# Editing a minibinder against an Actinomycetes GYD domain-containing protein

Target, a GYD domain-containing protein from Actinomycetes: MAHYLIEVGYTPQSWSSQIDRPASPIDRISPSLAACGGTLQSLYYAFGEVDVVGVIDFPTPEDAAAFALAIGSSGALRLFRTTPLMSVDQGLESLRRAGEIRRHYAPPLTVSVVDQPARS

Starting design, a 69-residue minibinder: GKEEMIAFVKKEGEELAGKLKDEGEKKELREIVEAIVKSPRKLRLAYNNLRLMSSPASKIKYLEVLYAN

Predicted starting complex, target first:
Amino acid sequence: MAHYLIEVGYTPQSWSSQIDRPASPIDRISPSLAACGGTLQSLYYAFGEVDVVGVIDFPTPEDAAAFALAIGSSGALRLFRTTPLMSVDQGLESLRRAGEIRRHYAPPLTVSVVDQPARS
Amino acid sequence: GKEEMIAFVKKEGEELAGKLKDEGEKKELREIVEAIVKSPRKLRLAYNNLRLMSSPASKIKYLEVLYAN
């Protein structure tokens, strides 16, 4: 089970229909979550760059993708974005590993004498 | 615990059944709920998701799909 940030933007046509018949987006998506073993953690209207933001847990990345494809293919959305999330502990482990990995990487940068630390 | 999740899901099921007119539909819903609470995976899913929902029709649909999957 992993956490995913879900971001949704509706088309003007979808908004027009929703204004005519307001309904909970939680109620709308929950049967689809049942079909893929999803657990809704939270859902909010944002009314900004995106319209709805939520956190959903899925058993596998394939389940998250199937949910995104099923909901995102409806024609009601201008945007459906899925971002895998990490716990703070997972993020800290990633930072630790990055410290080791970067020792072996020569960045594609032009180094100037002014920007380079002085040798002894 | 498991007992609290079972009690919650059964309570939701009875409240939903109470809103149905057809006795056959009530019986089917109660059978679906009984099957769900016997599955540890489905019980946890129902517990976590039903508590966020509001529409009785949507909750019934949710339970039907969960039962089938």

None of these binders was made or assayed; all structures and binding effects were computed.

The site ran from a target helix carrying Ile26, Asp27, Ser30, Pro31, Ala34 and Ala35, through a loop at Gly37 and Gly38, into a strand at Thr39 and Leu40. The binder's third helix met the loop and strand with Leu45, Asn48, Asn49 and Leu52. The binder loop of Met53, Ser54 and Ser55 engaged target Asp27 and Ser30, while the binder's fourth helix and terminal Asn69 lay along the target helix.

Each mutant was built from the best design so far and compared with it. All edits were to the binder.

## p.Met53Thr/p.Ser55Arg

The prediction flagged p.Met53Thr/p.Ser55Arg as a possible affinity loss. Met53 had rested against target Ser30; threonine hydrogen-bonded to it instead and touched target Asp27. Arg55 merely kept serine's contacts with Asp27, forming no salt bridge despite its opposite charge. The new polar contact may not have repaid the loss of methionine's bulk.

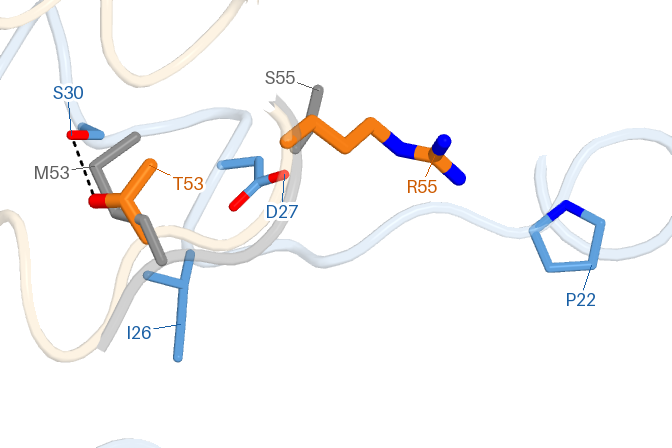
Close-up of p.Met53Thr/p.Ser55Arg, with old side chains gray, new ones orange, and target Pro22, Ile26, Asp27 and Ser30 blue. Here and below, any dashes link polar atoms that lie close in one sampled model; the text counts only contacts that most of the models share.

## p.Leu45Thr/p.Ser54Tyr

Given p.Leu45Thr/p.Ser54Tyr, the model expected diminished binding. Thr45 exchanged leucine's contact with target Gly37 for packing and hydrogen bonding at Thr39. Tyr54 reached target Ser24 but lost serine's side-chain hydrogen bond to Asp27. Nearby, binder Asn49 bonded to target Ser30 in place of Gly38, and binder Ser55 stopped packing against Asp27. The new contacts were apparently worth less than the old.

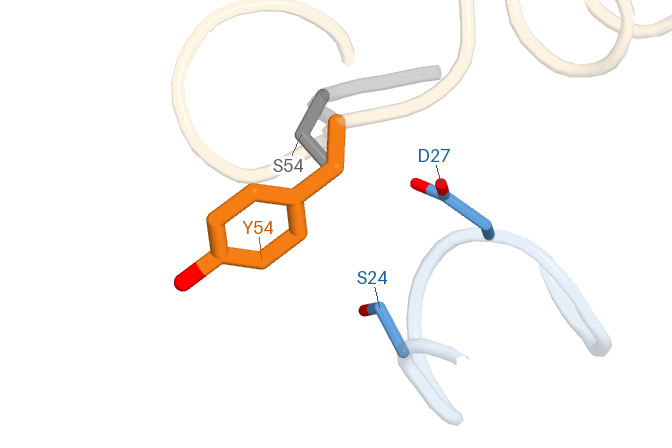
The p.Ser54Tyr edit beside target Ser24 and Asp27.

## p.Leu52Met/p.Ser54Phe/p.Leu66Ala

With p.Leu52Met/p.Ser54Phe/p.Leu66Ala applied, predicted binding was reduced. Met52 preserved leucine's packing against target Ile26 and Leu40, and position 66 only grazed target Ala34 either way. Phe54 lay against target Ser24 and Asp27 but had no hydroxyl to offer the carboxylate, a plausible cost that this mutant did not isolate.

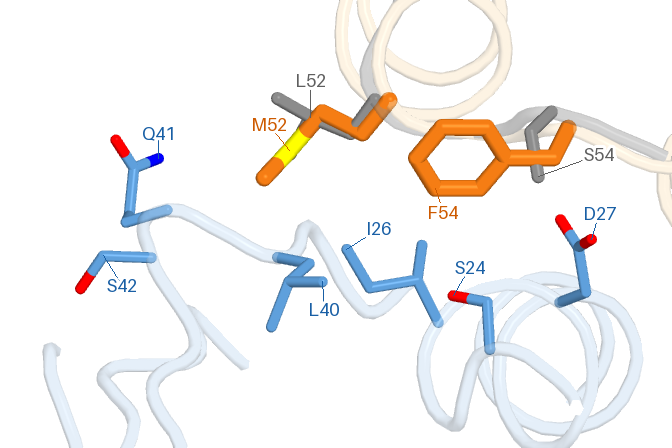
The p.Leu52Met/p.Ser54Phe edits near target Ser24, Ile26, Asp27 and Leu40.

## p.Asn48Asp/p.Asn69His

The model flagged p.Asn48Asp/p.Asn69His as a possible affinity gain. Like the asparagines before them, Asp48 sat against target Thr39 and His69 against target Ala35. The added charge or the broader ring might have helped, but the unchanged contacts did not explain the result. Both edits were carried forward.

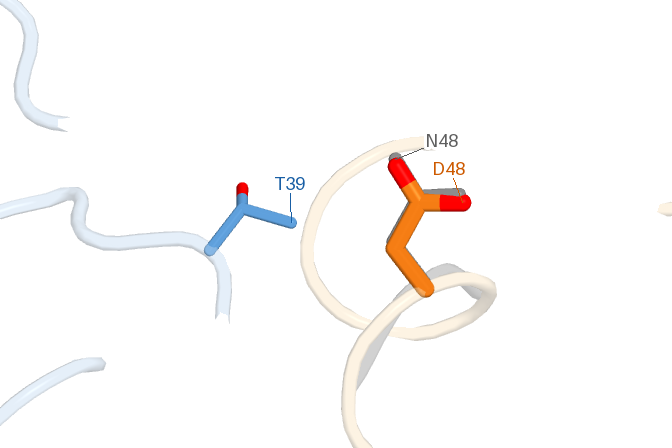
The p.Asn48Asp edit beside target Thr39.

## p.Met53Phe/p.Ser55Asp/p.Leu66Ser

Given p.Met53Phe/p.Ser55Asp/p.Leu66Ser, weaker binding was expected. Phe53 added target Ile26 and Leu33 to methionine's contacts with Asp27 and Ser30. Binder Ser58 gained a backbone hydrogen bond to target Ser30 and binder Tyr62 reached Leu33, but binder Leu52 lost Ile26. Asp55 and Ser66 kept their predecessors' contacts. The phenyl ring may have crowded Leu52, or Asp55 may have repelled target Asp27.

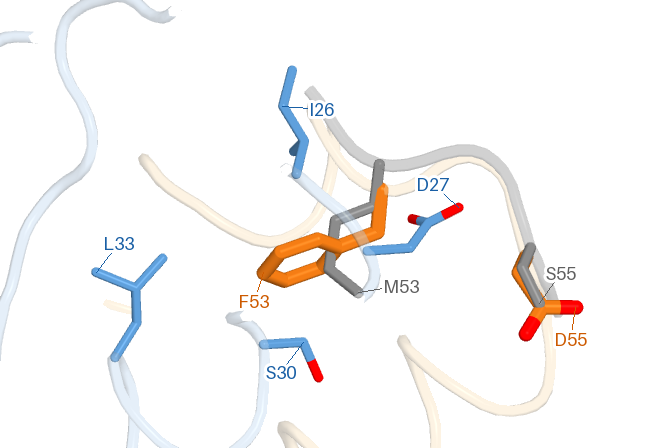
The p.Met53Phe/p.Ser55Asp edits with target Ile26, Asp27, Ser30 and Leu33.

## p.His69Ile

With p.His69Ile applied, modelled binding was sharply reduced. Isoleucine touched target Ala35 just as histidine had, so the contacts left the drop unexplained. A flat, polar ring perhaps suited the chain's end better than a branched hydrocarbon.

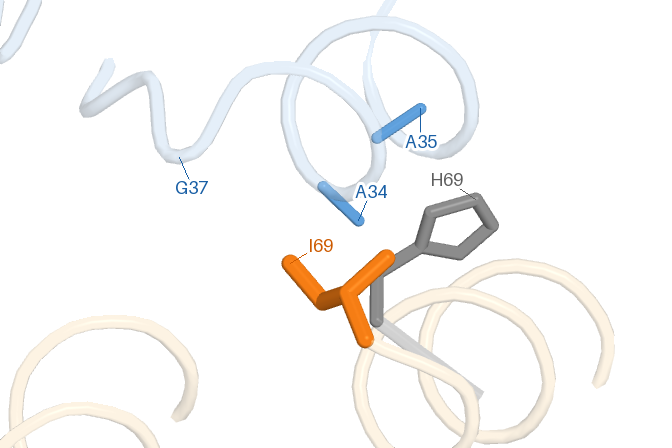
The p.His69Ile edit near target Ala34, Ala35 and Gly37.

## p.Leu52His

For p.Leu52His, the prediction signalled a possible affinity gain. Histidine retained leucine's packing against target Ile26 and Leu40 and added a hydrogen bond to the Leu40 backbone. The ring probably helped by satisfying a polar group on the strand while still covering the hydrophobic side chains. This edit joined the best design so far.

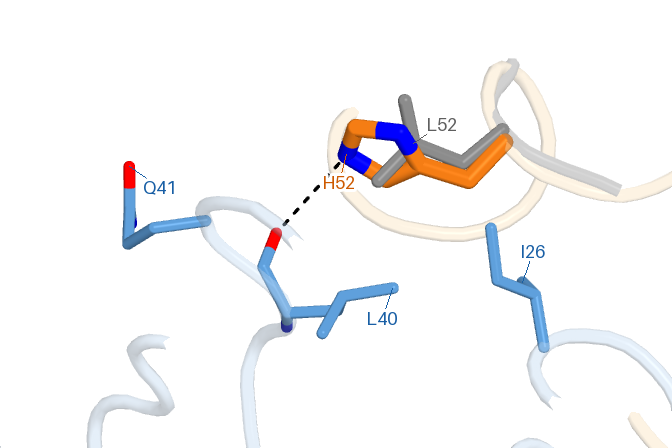
The p.Leu52His edit with target Ile26, Leu40 and Gln41.

## p.Ser54Ala/p.His69Met

Given p.Ser54Ala/p.His69Met, the model expected greatly diminished binding. Ala54 still bonded to target Asp27 through its backbone, but the bond from serine's hydroxyl was gone. Met69 stayed against target Ala35. Either the missing hydroxyl or another nonpolar replacement for His69 could have been responsible.

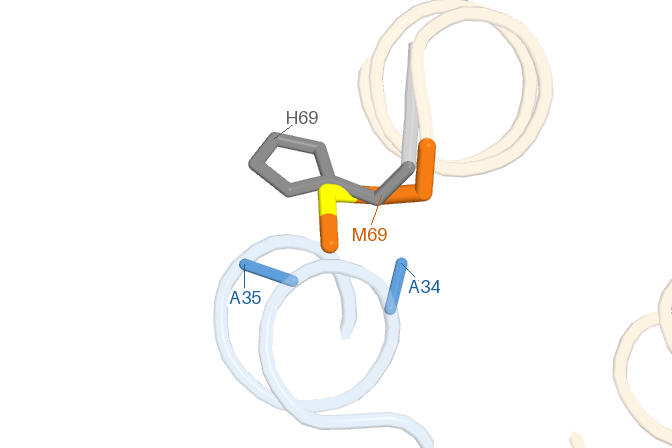
The p.His69Met edit beside target Ala34 and Ala35.

## p.Glu28Arg/p.Ser55Gly/p.Ser58Ala

With p.Glu28Arg/p.Ser55Gly/p.Ser58Ala applied, predicted binding was enhanced. Position 28, in the binder's second helix, had no lasting target contact before or after. Gly55 kept its backbone hydrogen bond to target Asp27, and Ala58 still leaned on that residue. Glycine's flexibility may have eased the loop, or alanine may have steadied the fourth helix, but the contacts singled out no cause. All three edits were carried forward.

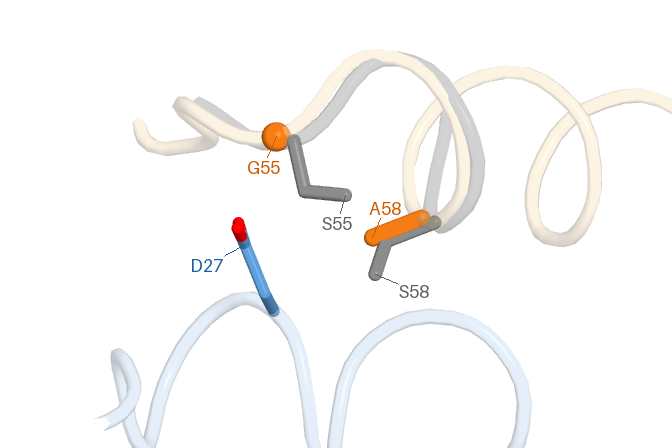
The p.Ser55Gly/p.Ser58Ala edits around target Asp27.

## p.Leu45Gly

The model marked p.Leu45Gly as a possible affinity loss. Leucine had covered target Gly37, whereas glycine made no sustained contact. A glycine on the target leaves backbone open for a partner's side chain to cover, and removing that cover probably hurt. Gly45 may also have loosened the binder's helix.

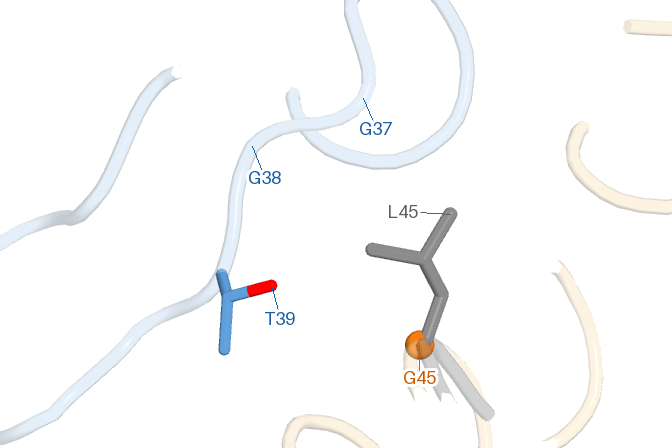
The p.Leu45Gly edit near target Gly37, Gly38 and Thr39.

## p.His52Gln/p.Gly55Ser/p.Lys61Arg

Given p.His52Gln/p.Gly55Ser/p.Lys61Arg, binding was expected to weaken. Gln52 reproduced histidine's hydrogen bond and packing at target Leu40 but lost Ile26. Ser55 kept the backbone bond to target Asp27, and Arg61, like lysine, lay against target Pro31. Hydrogen bonding alone seemed insufficient at position 52, although the accompanying edits could also have contributed.

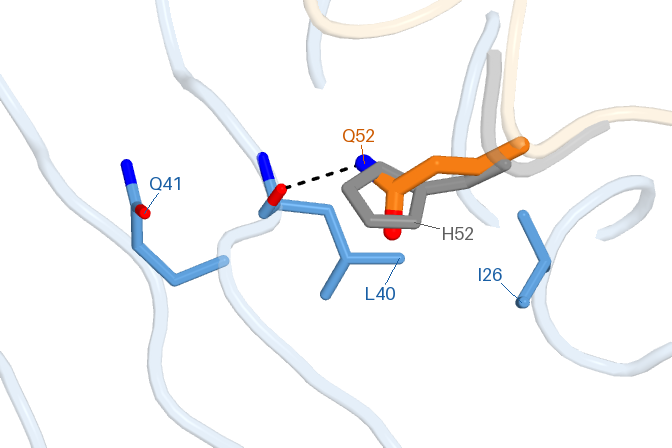
The p.His52Gln edit with target Ile26, Leu40 and Gln41.

## p.Asn49Asp

With p.Asn49Asp applied, predicted binding fell steeply, and the binder could not be placed reliably on the target. Asn49 had hydrogen-bonded to the backbone of target Gly38 and Leu40. Aspartate has nearly the same shape but cannot donate a side-chain hydrogen bond, so it probably offered backbone carbonyls a negative charge where they needed a donor.

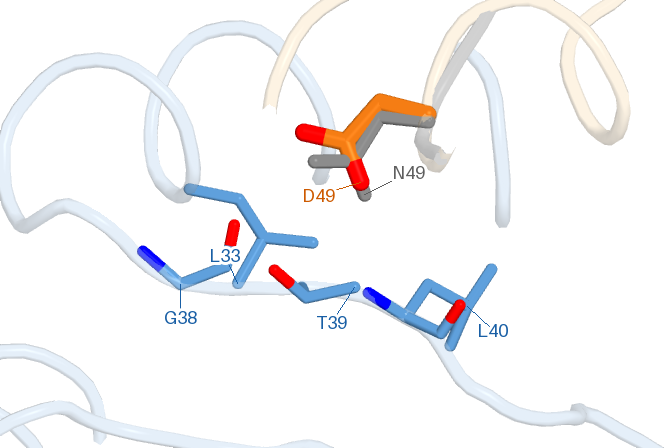
The p.Asn49Asp mutant laid onto the earlier design's pose, with target Leu33, Gly38, Thr39 and Leu40.

## p.Leu45Gln

The prediction flagged p.Leu45Gln as a possible affinity loss. Glutamine replaced leucine's packing against target Gly37 with a hydrogen bond to its backbone, and binder Met53 picked up target Asp27. Polar groups must shed water to pair up, which may be why nonpolar cover served better here.

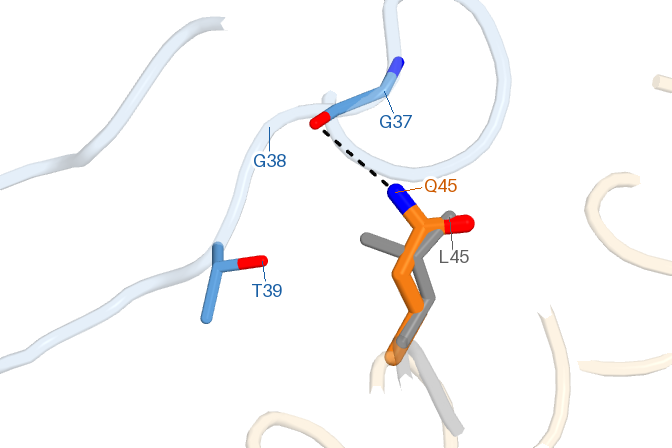
The p.Leu45Gln edit beside target Gly37, Gly38 and Thr39.

## p.Met53Ala/p.Ala58Leu

Given p.Met53Ala/p.Ala58Leu, the model expected much weaker binding. Met53 had touched target Ser30 and Ala58 target Asp27, but the mutant gave no dependable complex from which to read new contacts. Alanine may have left a gap at position 53, or leucine may have overfilled position 58.

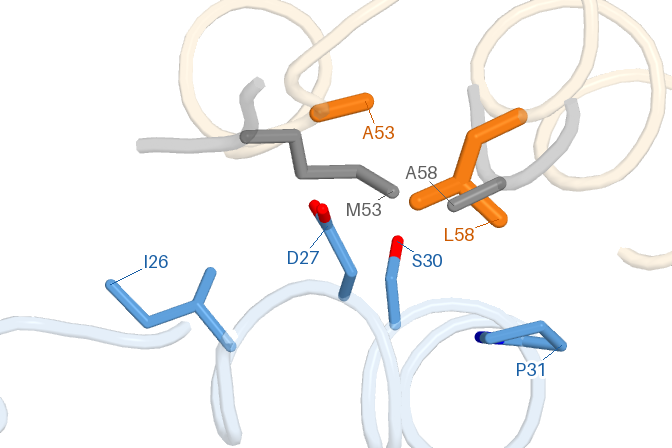
The p.Met53Ala/p.Ala58Leu edits with target Ile26, Asp27, Ser30 and Pro31.

## p.His52Ser/p.Ser54Phe

With p.His52Ser/p.Ser54Phe applied, computed binding was greatly reduced. The short Ser52 still touched target Ile26 but neither packed against nor bonded to Leu40. Phe54 reached target Ser24 at the expense of the side-chain bond to Asp27. Together the edits probably loosened the hold on both strand and helix.

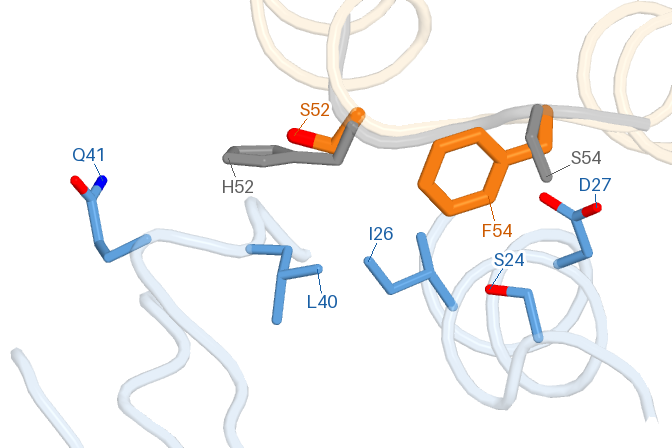
The p.His52Ser/p.Ser54Phe edits near target Ser24, Ile26, Asp27 and Leu40.

## p.Gly55Tyr/p.His69Tyr

For p.Gly55Tyr/p.His69Tyr, the model signalled a possible affinity loss. Tyr69 extended beyond target Ala35 to Cys36 and Gly37, and Tyr55 kept the backbone bond to target Asp27. Binder Met53 gained contact with Asp27, but binder Ser54 lost its side-chain bond there. A disturbed loop may have outweighed the wider packing.

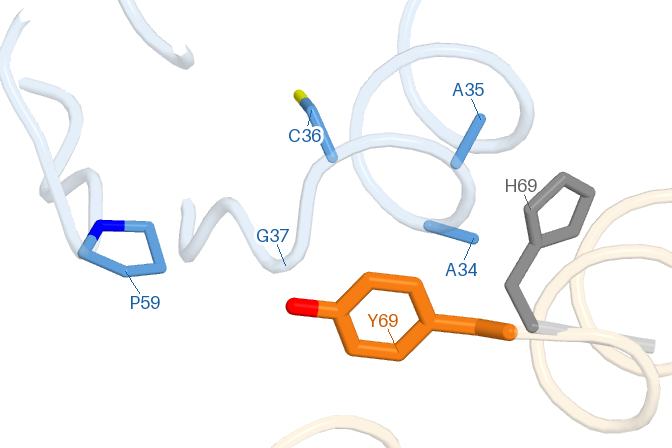
The p.His69Tyr edit with target Ala34, Ala35, Cys36 and Gly37.

## p.Asn49Ser/p.Lys61Met

Given p.Asn49Ser/p.Lys61Met, severely diminished binding was expected. Ser49 lost asparagine's bonds to target Gly38 and Leu40. Its neighbours let go too, binder Leu45 leaving target Gly37 and binder His52 leaving Leu40. Met61 kept lysine's contact with target Pro31, which binder Tyr62 now also touched, and binder Met53 reached target Asp27. Serine was probably too short to anchor the third helix, though its effect was not isolated.

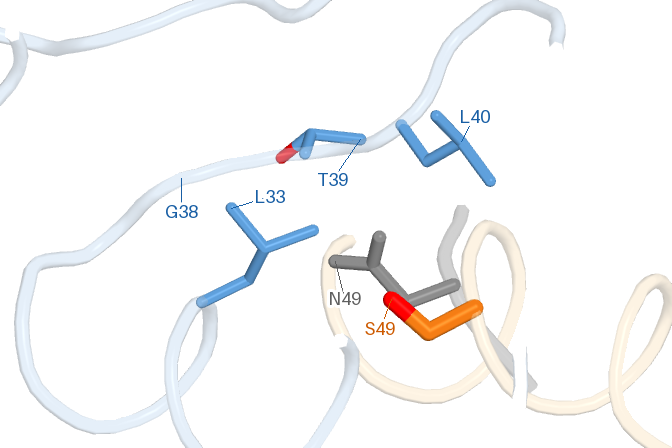
The p.Asn49Ser edit near target Leu33, Gly38, Thr39 and Leu40.

## The final design and what the target wants

The best design overall carried p.Glu28Arg/p.Asn48Asp/p.Leu52His/p.Ser55Gly/p.Ser58Ala/p.Asn69His. It was predicted to be far better than the starting design, with a confidently modelled interface.

Final design: GKEEMIAFVKKEGEELAGKLKDEGEKKRLREIVEAIVKSPRKLRLAYDNLRHMSGPAAKIKYLEVLYAH

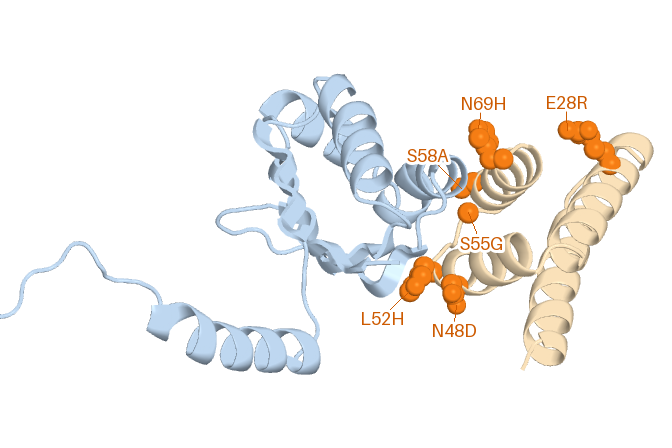
The whole final complex, with the target pale blue, the binder pale orange and side chains that differ from the start as orange spheres.

Along the target's loop and strand, the predictions favored binder side chains that paired with backbone while preserving packing: asparagine at 49 for target Gly38 and Leu40, histidine at 52 for Leu40 and Ile26, and nonpolar leucine at 45 over Gly37.

Around target Asp27 they favored small binder residues, namely Ser54 with its hydroxyl, Gly55 and Ala58, with flexible Met53 against target Ser30. Those preferences came only from combined edits, as did the retention of Arg28 and Asp48. Binder Lys61, Tyr62 and Val65 covered the target helix, and histidine was preferred at 69, beside target Ala35.

The predictions argued most directly against aspartate at 49, isoleucine at 69, and glycine or glutamine at 45, and less directly against aromatic residues at 53 to 55. Extra contacts tended not to pay when they displaced existing ones.